# Editing a minibinder against a DUF120 domain-containing protein

The target is a DUF120 domain-containing protein.

Target sequence: MGNFSYWIEKLRDHYLAKTGMILFPGTLNIRLETPYRLPERPMRLEGHEYGGTVSVNLVPCSIFGRPAFILRTDANEQGRGDHPWTIVEVATDIKLRDAFHLQDGDVVEIEVLQRMS

Starting binder: MEVPLSRLDGKPENVAQFYKDYKKGKYKDLEIWMDKKGDKITYMIKVKYKGKEYLIFFTVDKDGNVISVDVYYRQ

Structure prediction before any mutation:
């Protein structure tokens, strides 16, 4: 699965159940200076929950003061996906690129939450 | 563990009371995520109440005041 725009829209209700948000069907791709690896127990949408085979990890974060989620498939975390570990794909309930007039090369900050329990 | 929804209704004073209770150790096995940036801490908690799940983001300043709250409802 290489394009979250299609899958977020198709699985809108499943993502709503996991996040409490109607996610905008698209992600903002952010290149980090160092690789980002998923924590041990991320939130998950398992393939079997929607009758598919691709499982997606969700990690809560904040960007522009807005609650958001890093989305990454198991395949991508295992090195079999479309993106290196230095790319994080961020979804929230708006199109961030349009809302904040982002261009390629703009520097943005993302605050990634850590699971405390 | 079940947190009363009245503590998490999105009103800063009710979330502030939750935060005080949490810091005193009242809630065990609560799924909570946090990020500290400078003097502020942002939390996300996952709360189950009457069979429904809520995601609540809130930020606390250096003095312990809750300065923002966002509540997301799961079904």
């Amino acid at each position: 699965m290489g394009n979250f725009s299609y899958w977020i829209e198709k699985l809108r209700d499943h993502y709503l159940a996991k996040t409490g948000m109607i996610l905008f069907p698209g992600t903002l791709n952010i290149r980090l200076e160092t690789p980002y690896r998923l924590p041990e127990r991320p939130m998950r949408l398992e393939g079997h929950e929607y009758g598919g085979t691709v499982s997606v990890n969700l990690v809560p974060c904040s960007i522009f003061g807005r609650p958001a989620f890093i989305l990454r498939t198991d395949a991508n975390e295992q090195g079999r996906g479309d993106h290196p570990w230095t790319i994080v794909e961020v979804a929230t309930d708006i199109k961030l690129r349009d809302a904040f007039h982002l261009q390629d090369g703009d520097v943005v900050e993302i605050e990634v939450l850590q699971r405390m329990s | 563990m079940e947190v009363p929804l009245s503590r998490l209704d999105g009103k800063p004073e009710n979330v502030a009371q939750f935060y005080k209770d949490y810091k005193k150790g009242k809630y065990k096995d609560l799924e909570i995520w946090m990020d500290k940036k400078g003097d502020k801490i942002t939390y996300m908690i996952k709360v189950k109440y009457k069979g429904k799940e809520y995601l609540i983001f809130f930020t606390v300043d250096k003095d312990g005041n809750v300065i923002s709250v966002d509540v997301y409802y799961r079904q």

Every structure and every effect on binding described here is a computed prediction, not a measurement.

## Round 1: F57W

Does F57W improve predicted binding, or is it a liability?

Result: It improves predicted binding greatly. On the binder's third strand, F57 rests against target P60 and P67. Tryptophan keeps both and also reaches target C61, F69 and L113, so its larger ring probably fills this nonpolar patch more completely. The variant becomes the parent sequence, the best so far and the basis for further edits.

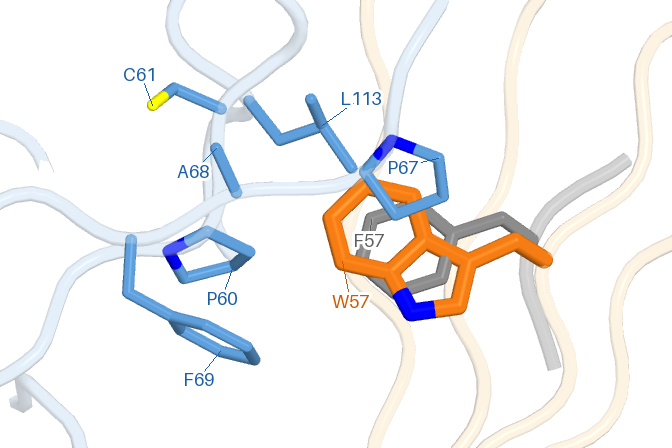
F57W, with the old side chain in gray, the new in orange, and target P60, C61, P67, A68, F69 and L113 in blue. Here and below, any dashes link polar atoms that lie close in one sampled model; the text follows the consensus of the predictions, so the two can differ.

## Round 2: K37Y and L55M

Would K37Y with L55M tighten or loosen the grip on the target?

Result: Loosen it severely, by prediction. In the parent sequence, K37 forms a salt bridge with target E111, and binder L55 leans on target T19. The variant cannot be placed reliably on the target, so its contacts are unknown. Neither edit can be blamed alone, and both are dropped.

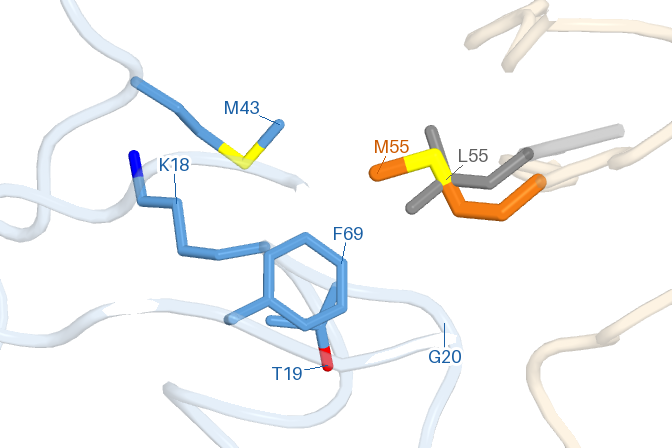
L55M, shown with target K18, T19, G20, M43 and F69.

## Round 3: E31S

What verdict describes the predicted effect of E31S on binding?

Result: Decline. From a binder loop, E31 lies against target R115 and forms a salt bridge with it. Short, uncharged serine only grazes target R115 and S117, which suggests that the charge pair matters. E31 stays.

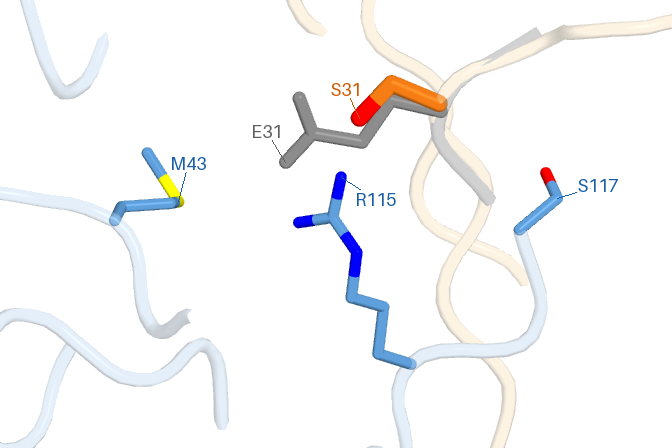
E31S beside target M43, R115 and S117.

## Round 4: D35F

Is D35F expected to help binding or hinder it?

Result: Neither; it is about neutral. On the binder's first strand, D35 touches target L113. Phenylalanine adds contact with target E111, while binder D70 loses its contact with target P67. The changes may offset each other, and the edit is not kept.

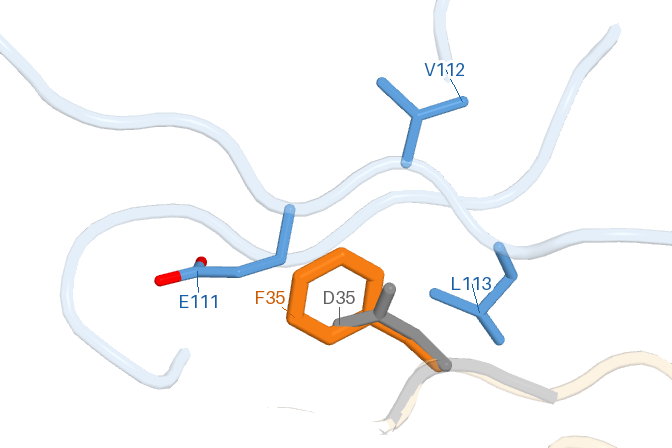
D35F with target E111, V112 and L113.

## Round 5: I32V and D35H

Would I32V and D35H together strengthen or weaken the modelled grip?

Result: Strengthen it. Binder V32 retains isoleucine's packing and backbone hydrogen bond with target M116, and adds a backbone-to-backbone bond with target S117. Binder H35 still touches target L113, but also meets target E111 and hydrogen-bonds to the backbone of target V112.

Better strand pairing could explain the gain, as could removing a negative charge near target E111, but the contributions cannot be separated. Both edits enter the parent sequence.

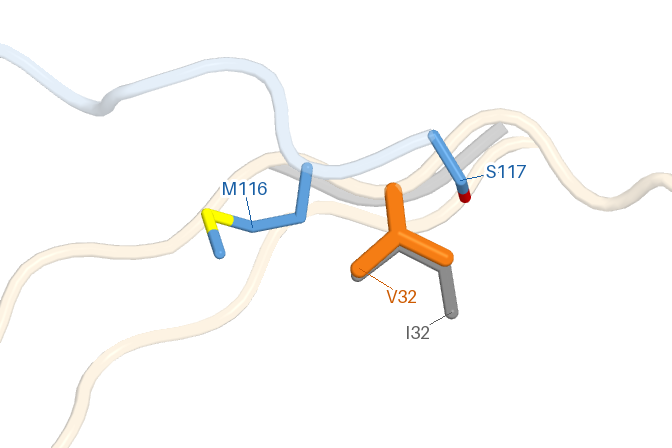
I32V alongside target M116 and S117.

## Round 6: K37Y

What does K37Y alone do to predicted binding?

Result: Weakens. In the current parent sequence, K37 forms salt bridges with target E109 and E111. Tyrosine makes neither and merely brushes E111, so this acidic spot appears to favor a positive charge. The lysine is retained.

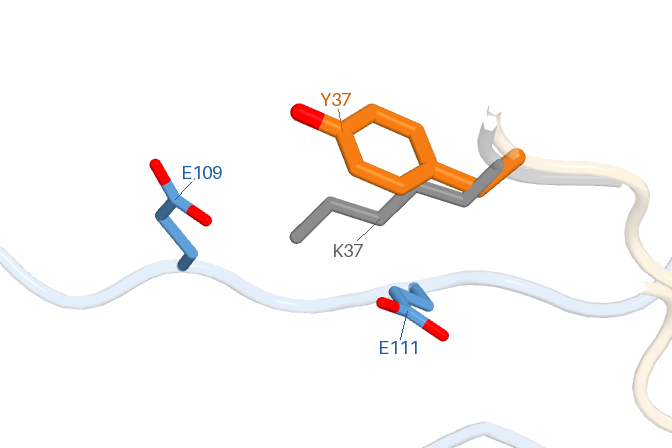
K37Y near target E109 and E111.

## Round 7: E31A

Does E31A improve computed binding, or is it a liability?

Result: It's a liability. Alanine gives up the salt bridge to target R115 and scarcely reaches that residue. Binder W33 also loses target P39 and P42, and binder R74 loses its hydrogen bond to the backbone of target A17. As with serine, the missing charge is a likely cause, and the edit is discarded.

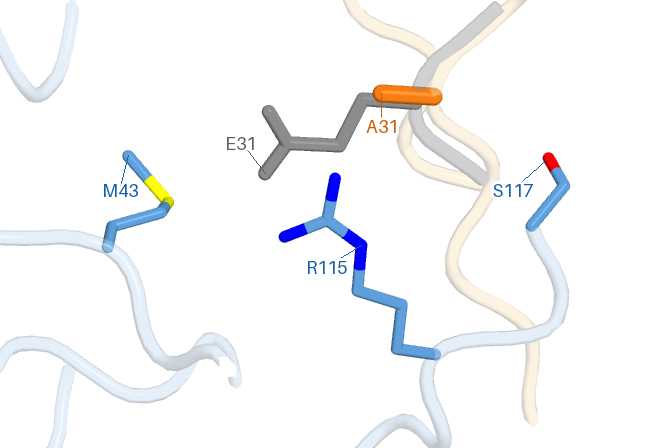
E31A with target M43, R115 and S117.

## Round 8: E31I

Would E31I tighten or loosen the predicted hold?

Result: Loosen it greatly. Isoleucine cannot replace the salt bridge and only skims target R115 and S117. Binder V32 also loses its backbone pairing with target S117. Perhaps a side chain that branches so near the backbone disturbs the adjoining strand. The parent sequence keeps E31.

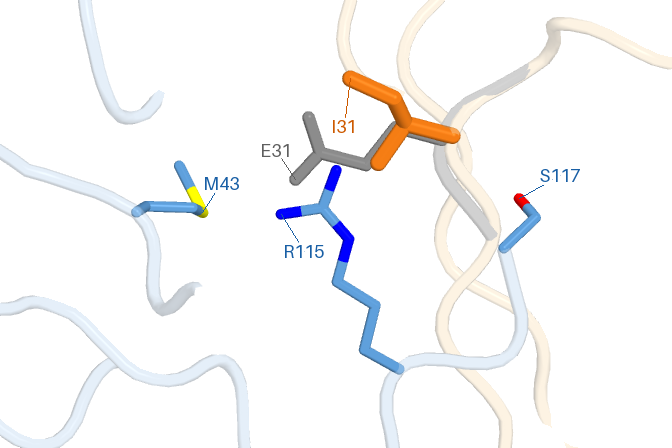
E31I next to target M43, R115 and S117.

## Round 9: W33T

Which word sums up the modelled binding consequence of W33T?

Result: Decline, and a steep one. On the binder's first strand, W33 spreads across target P39, P42, M43, P60, L113, Q114 and R115. With threonine, no dependable bound arrangement emerges, presumably because so small a side chain cannot cover that broad surface. W33 stays.

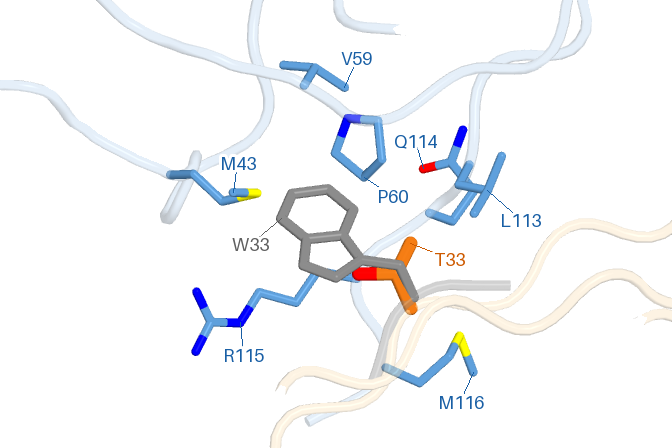
W33T laid onto the earlier design's pose, with target residues including M43, P60, L113, Q114 and R115.

## Round 10: R74A

Is R74A an asset or a liability for predicted binding?

Result: An asset. Near the binder's C terminus, R74 lies against target A17 and K18 and hydrogen-bonds to the A17 backbone. Alanine makes only glancing contact along target L16 to G20. The contacts do not explain the gain, though they caution against assuming that every hydrogen bond is worth keeping. R74A is carried forward.

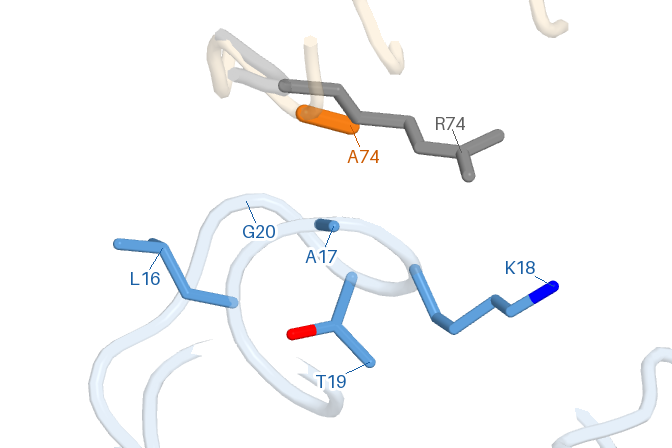
R74A beside target L16, A17, K18, T19 and G20.

## Round 11: R7L

Would R7L tighten or loosen the computed grip?

Result: Tighten it. Position 7 sits in the binder's first helix, where neither arginine nor leucine makes lasting contact with the target. An effect on the binder's own fold is possible, but the interface offers no explanation. R7L joins the parent sequence.

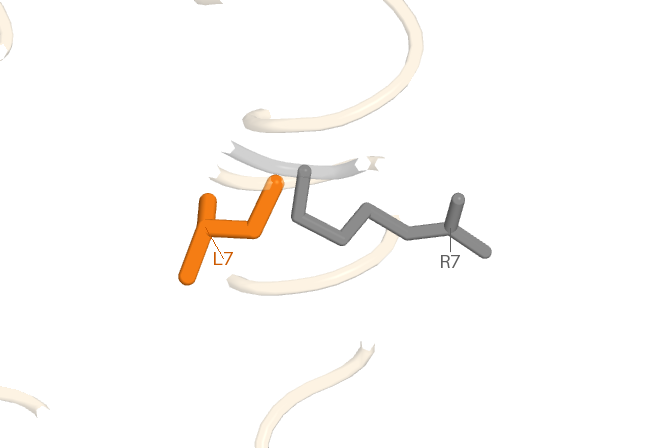
R7L, with no target residue close enough to be drawn.

## Round 12: H35Y

What change in binding is expected from H35Y?

Result: None. Tyrosine sits against target E111 and L113 as histidine does, but lacks the hydrogen bond to the backbone of target V112. Since the two designs fare about equally, that bond seems dispensable. H35 remains.

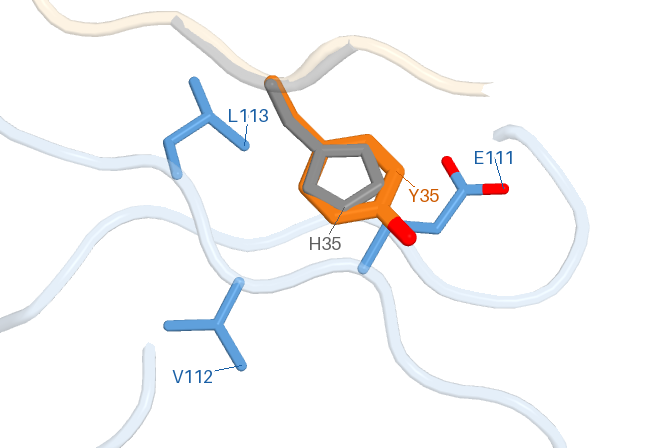
H35Y with target E111, V112 and L113.

## Round 13: E31W

Does E31W benefit predicted binding, or set it back?

Result: It sets it back. Tryptophan lies against target M43 and R115, but the salt bridge is gone. Elsewhere, binder M44 gains target F69 and binder D70 loses target P67. Extra bulk apparently cannot substitute for the charge pair, and the edit is left behind.

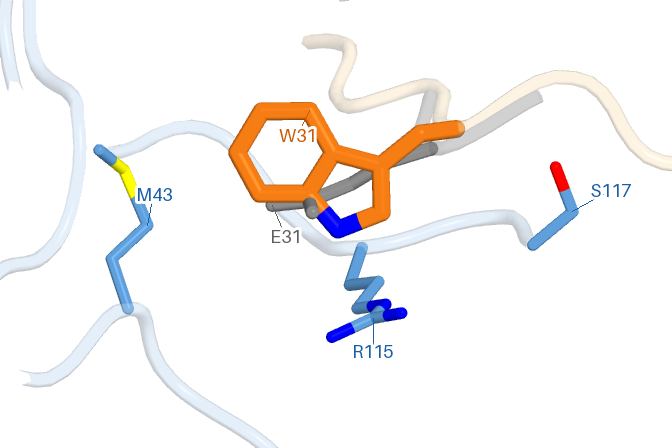
E31W near target M43, R115 and S117.

## Round 14: Y73S

Would Y73S make the modelled grip firmer or looser?

Result: Neither, likely. On the binder's fourth strand, tyrosine and serine alike hardly touch target L16 and G20, so the ring probably contributes little. Binder Q75 gains a backbone hydrogen bond with target A17, without evident benefit. The parent sequence is unchanged.

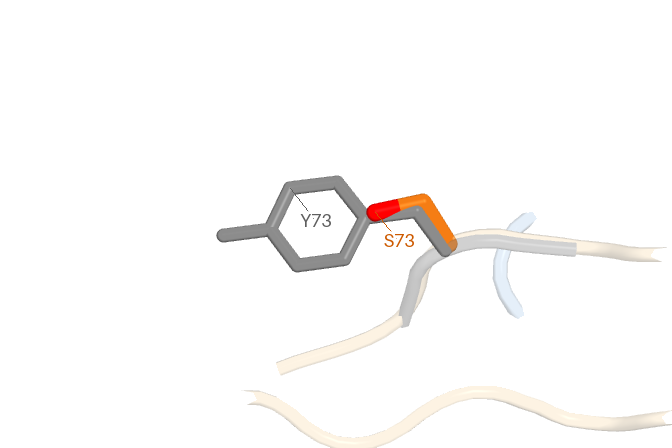
Y73S, with no target residue near enough to appear.

## Round 15: K36E

What verdict captures the predicted binding effect of K36E?

Result: Neutral. Although its neighbors on the binder's first strand engage the target, position 36 has no consistent contact as either lysine or glutamate. That is probably why reversing its charge matters so little. The edit is not adopted.

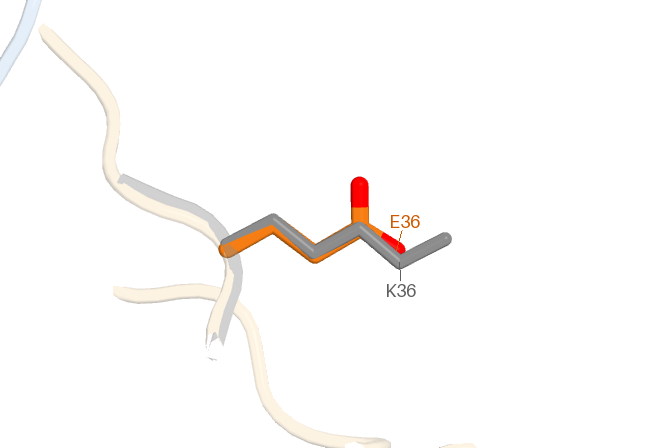
K36E, with no target residue within drawing range.

## Round 16: M44D and L55T

Do M44D and L55T improve computed binding, or are they a liability?

Result: Together they are a serious liability. Binder D44 still touches target P60, as methionine does, while binder T55 reduces leucine's packing against target T19 to a graze. Binder W57 loses target F69, and binder D70 loses target P67. Binder V32 changes how it hydrogen-bonds to target S117, and binder Y73 gains a backbone bond to target G20.

Placing polar groups against a largely nonpolar surface is a plausible cause, though neither edit is tested alone. Both are dropped.

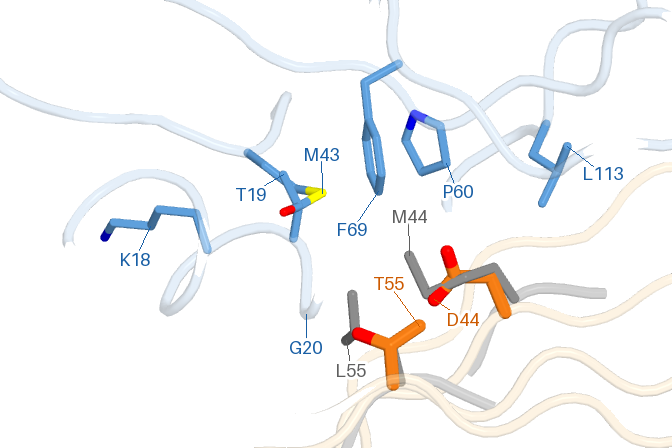
M44D and L55T among target residues including T19, G20, P60 and F69.

## Round 17: W33E

Would W33E tighten or loosen the predicted grip?

Result: Loosen it sharply. Binder W33 covers target P39, P42, P60, L113, Q114 and R115, whereas the glutamate variant has no trustworthy position on the target. Even with target R115 nearby, a negative charge seems no replacement for the broad ring. W33 is kept.

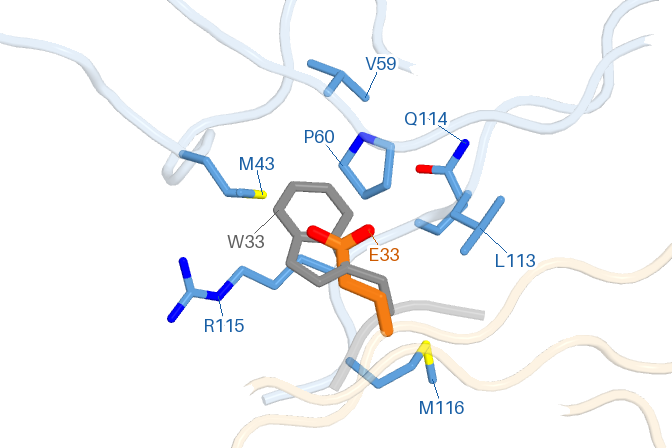
W33E laid onto the earlier design's pose, with target residues including M43, P60, L113, Q114 and R115.

## The design with R7L, I32V, D35H, F57W and R74A

The best design overall carries these five edits. It is predicted to bind far better than the start, and its interface is modelled with confidence.

Final sequence: MEVPLSLLDGKPENVAQFYKDYKKGKYKDLEVWMHKKGDKITYMIKVKYKGKEYLIWFTVDKDGNVISVDVYYAQ

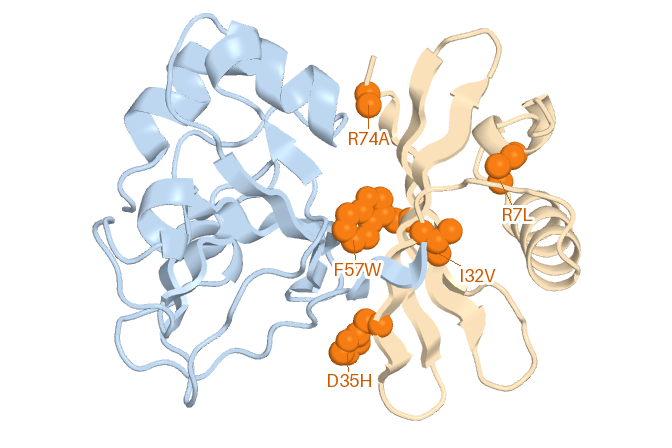
The whole final complex, with the target in pale blue, the binder in pale orange, and side chains that differ from the start as orange spheres.

## What does this target want from a binder?

The predictions favor large aromatic side chains at binder positions 33 and 57, where tryptophans cover the nonpolar surface around target P60 and L113. They also favor complementary charges, with binder E31 facing target R115 and binder K37 facing target E109 and E111.

Binder V32 and M34 pair through their backbones with the target's C-terminal strand. V32 is favored in combination with H35, where tyrosine serves about equally well. Binder A74 and L7 are preferred to arginines, for reasons the contacts leave open.

The predictions argue against trading W33 for a small or charged residue, removing the charge at binder position 31 or 37, and making binder M44 and L55 polar together.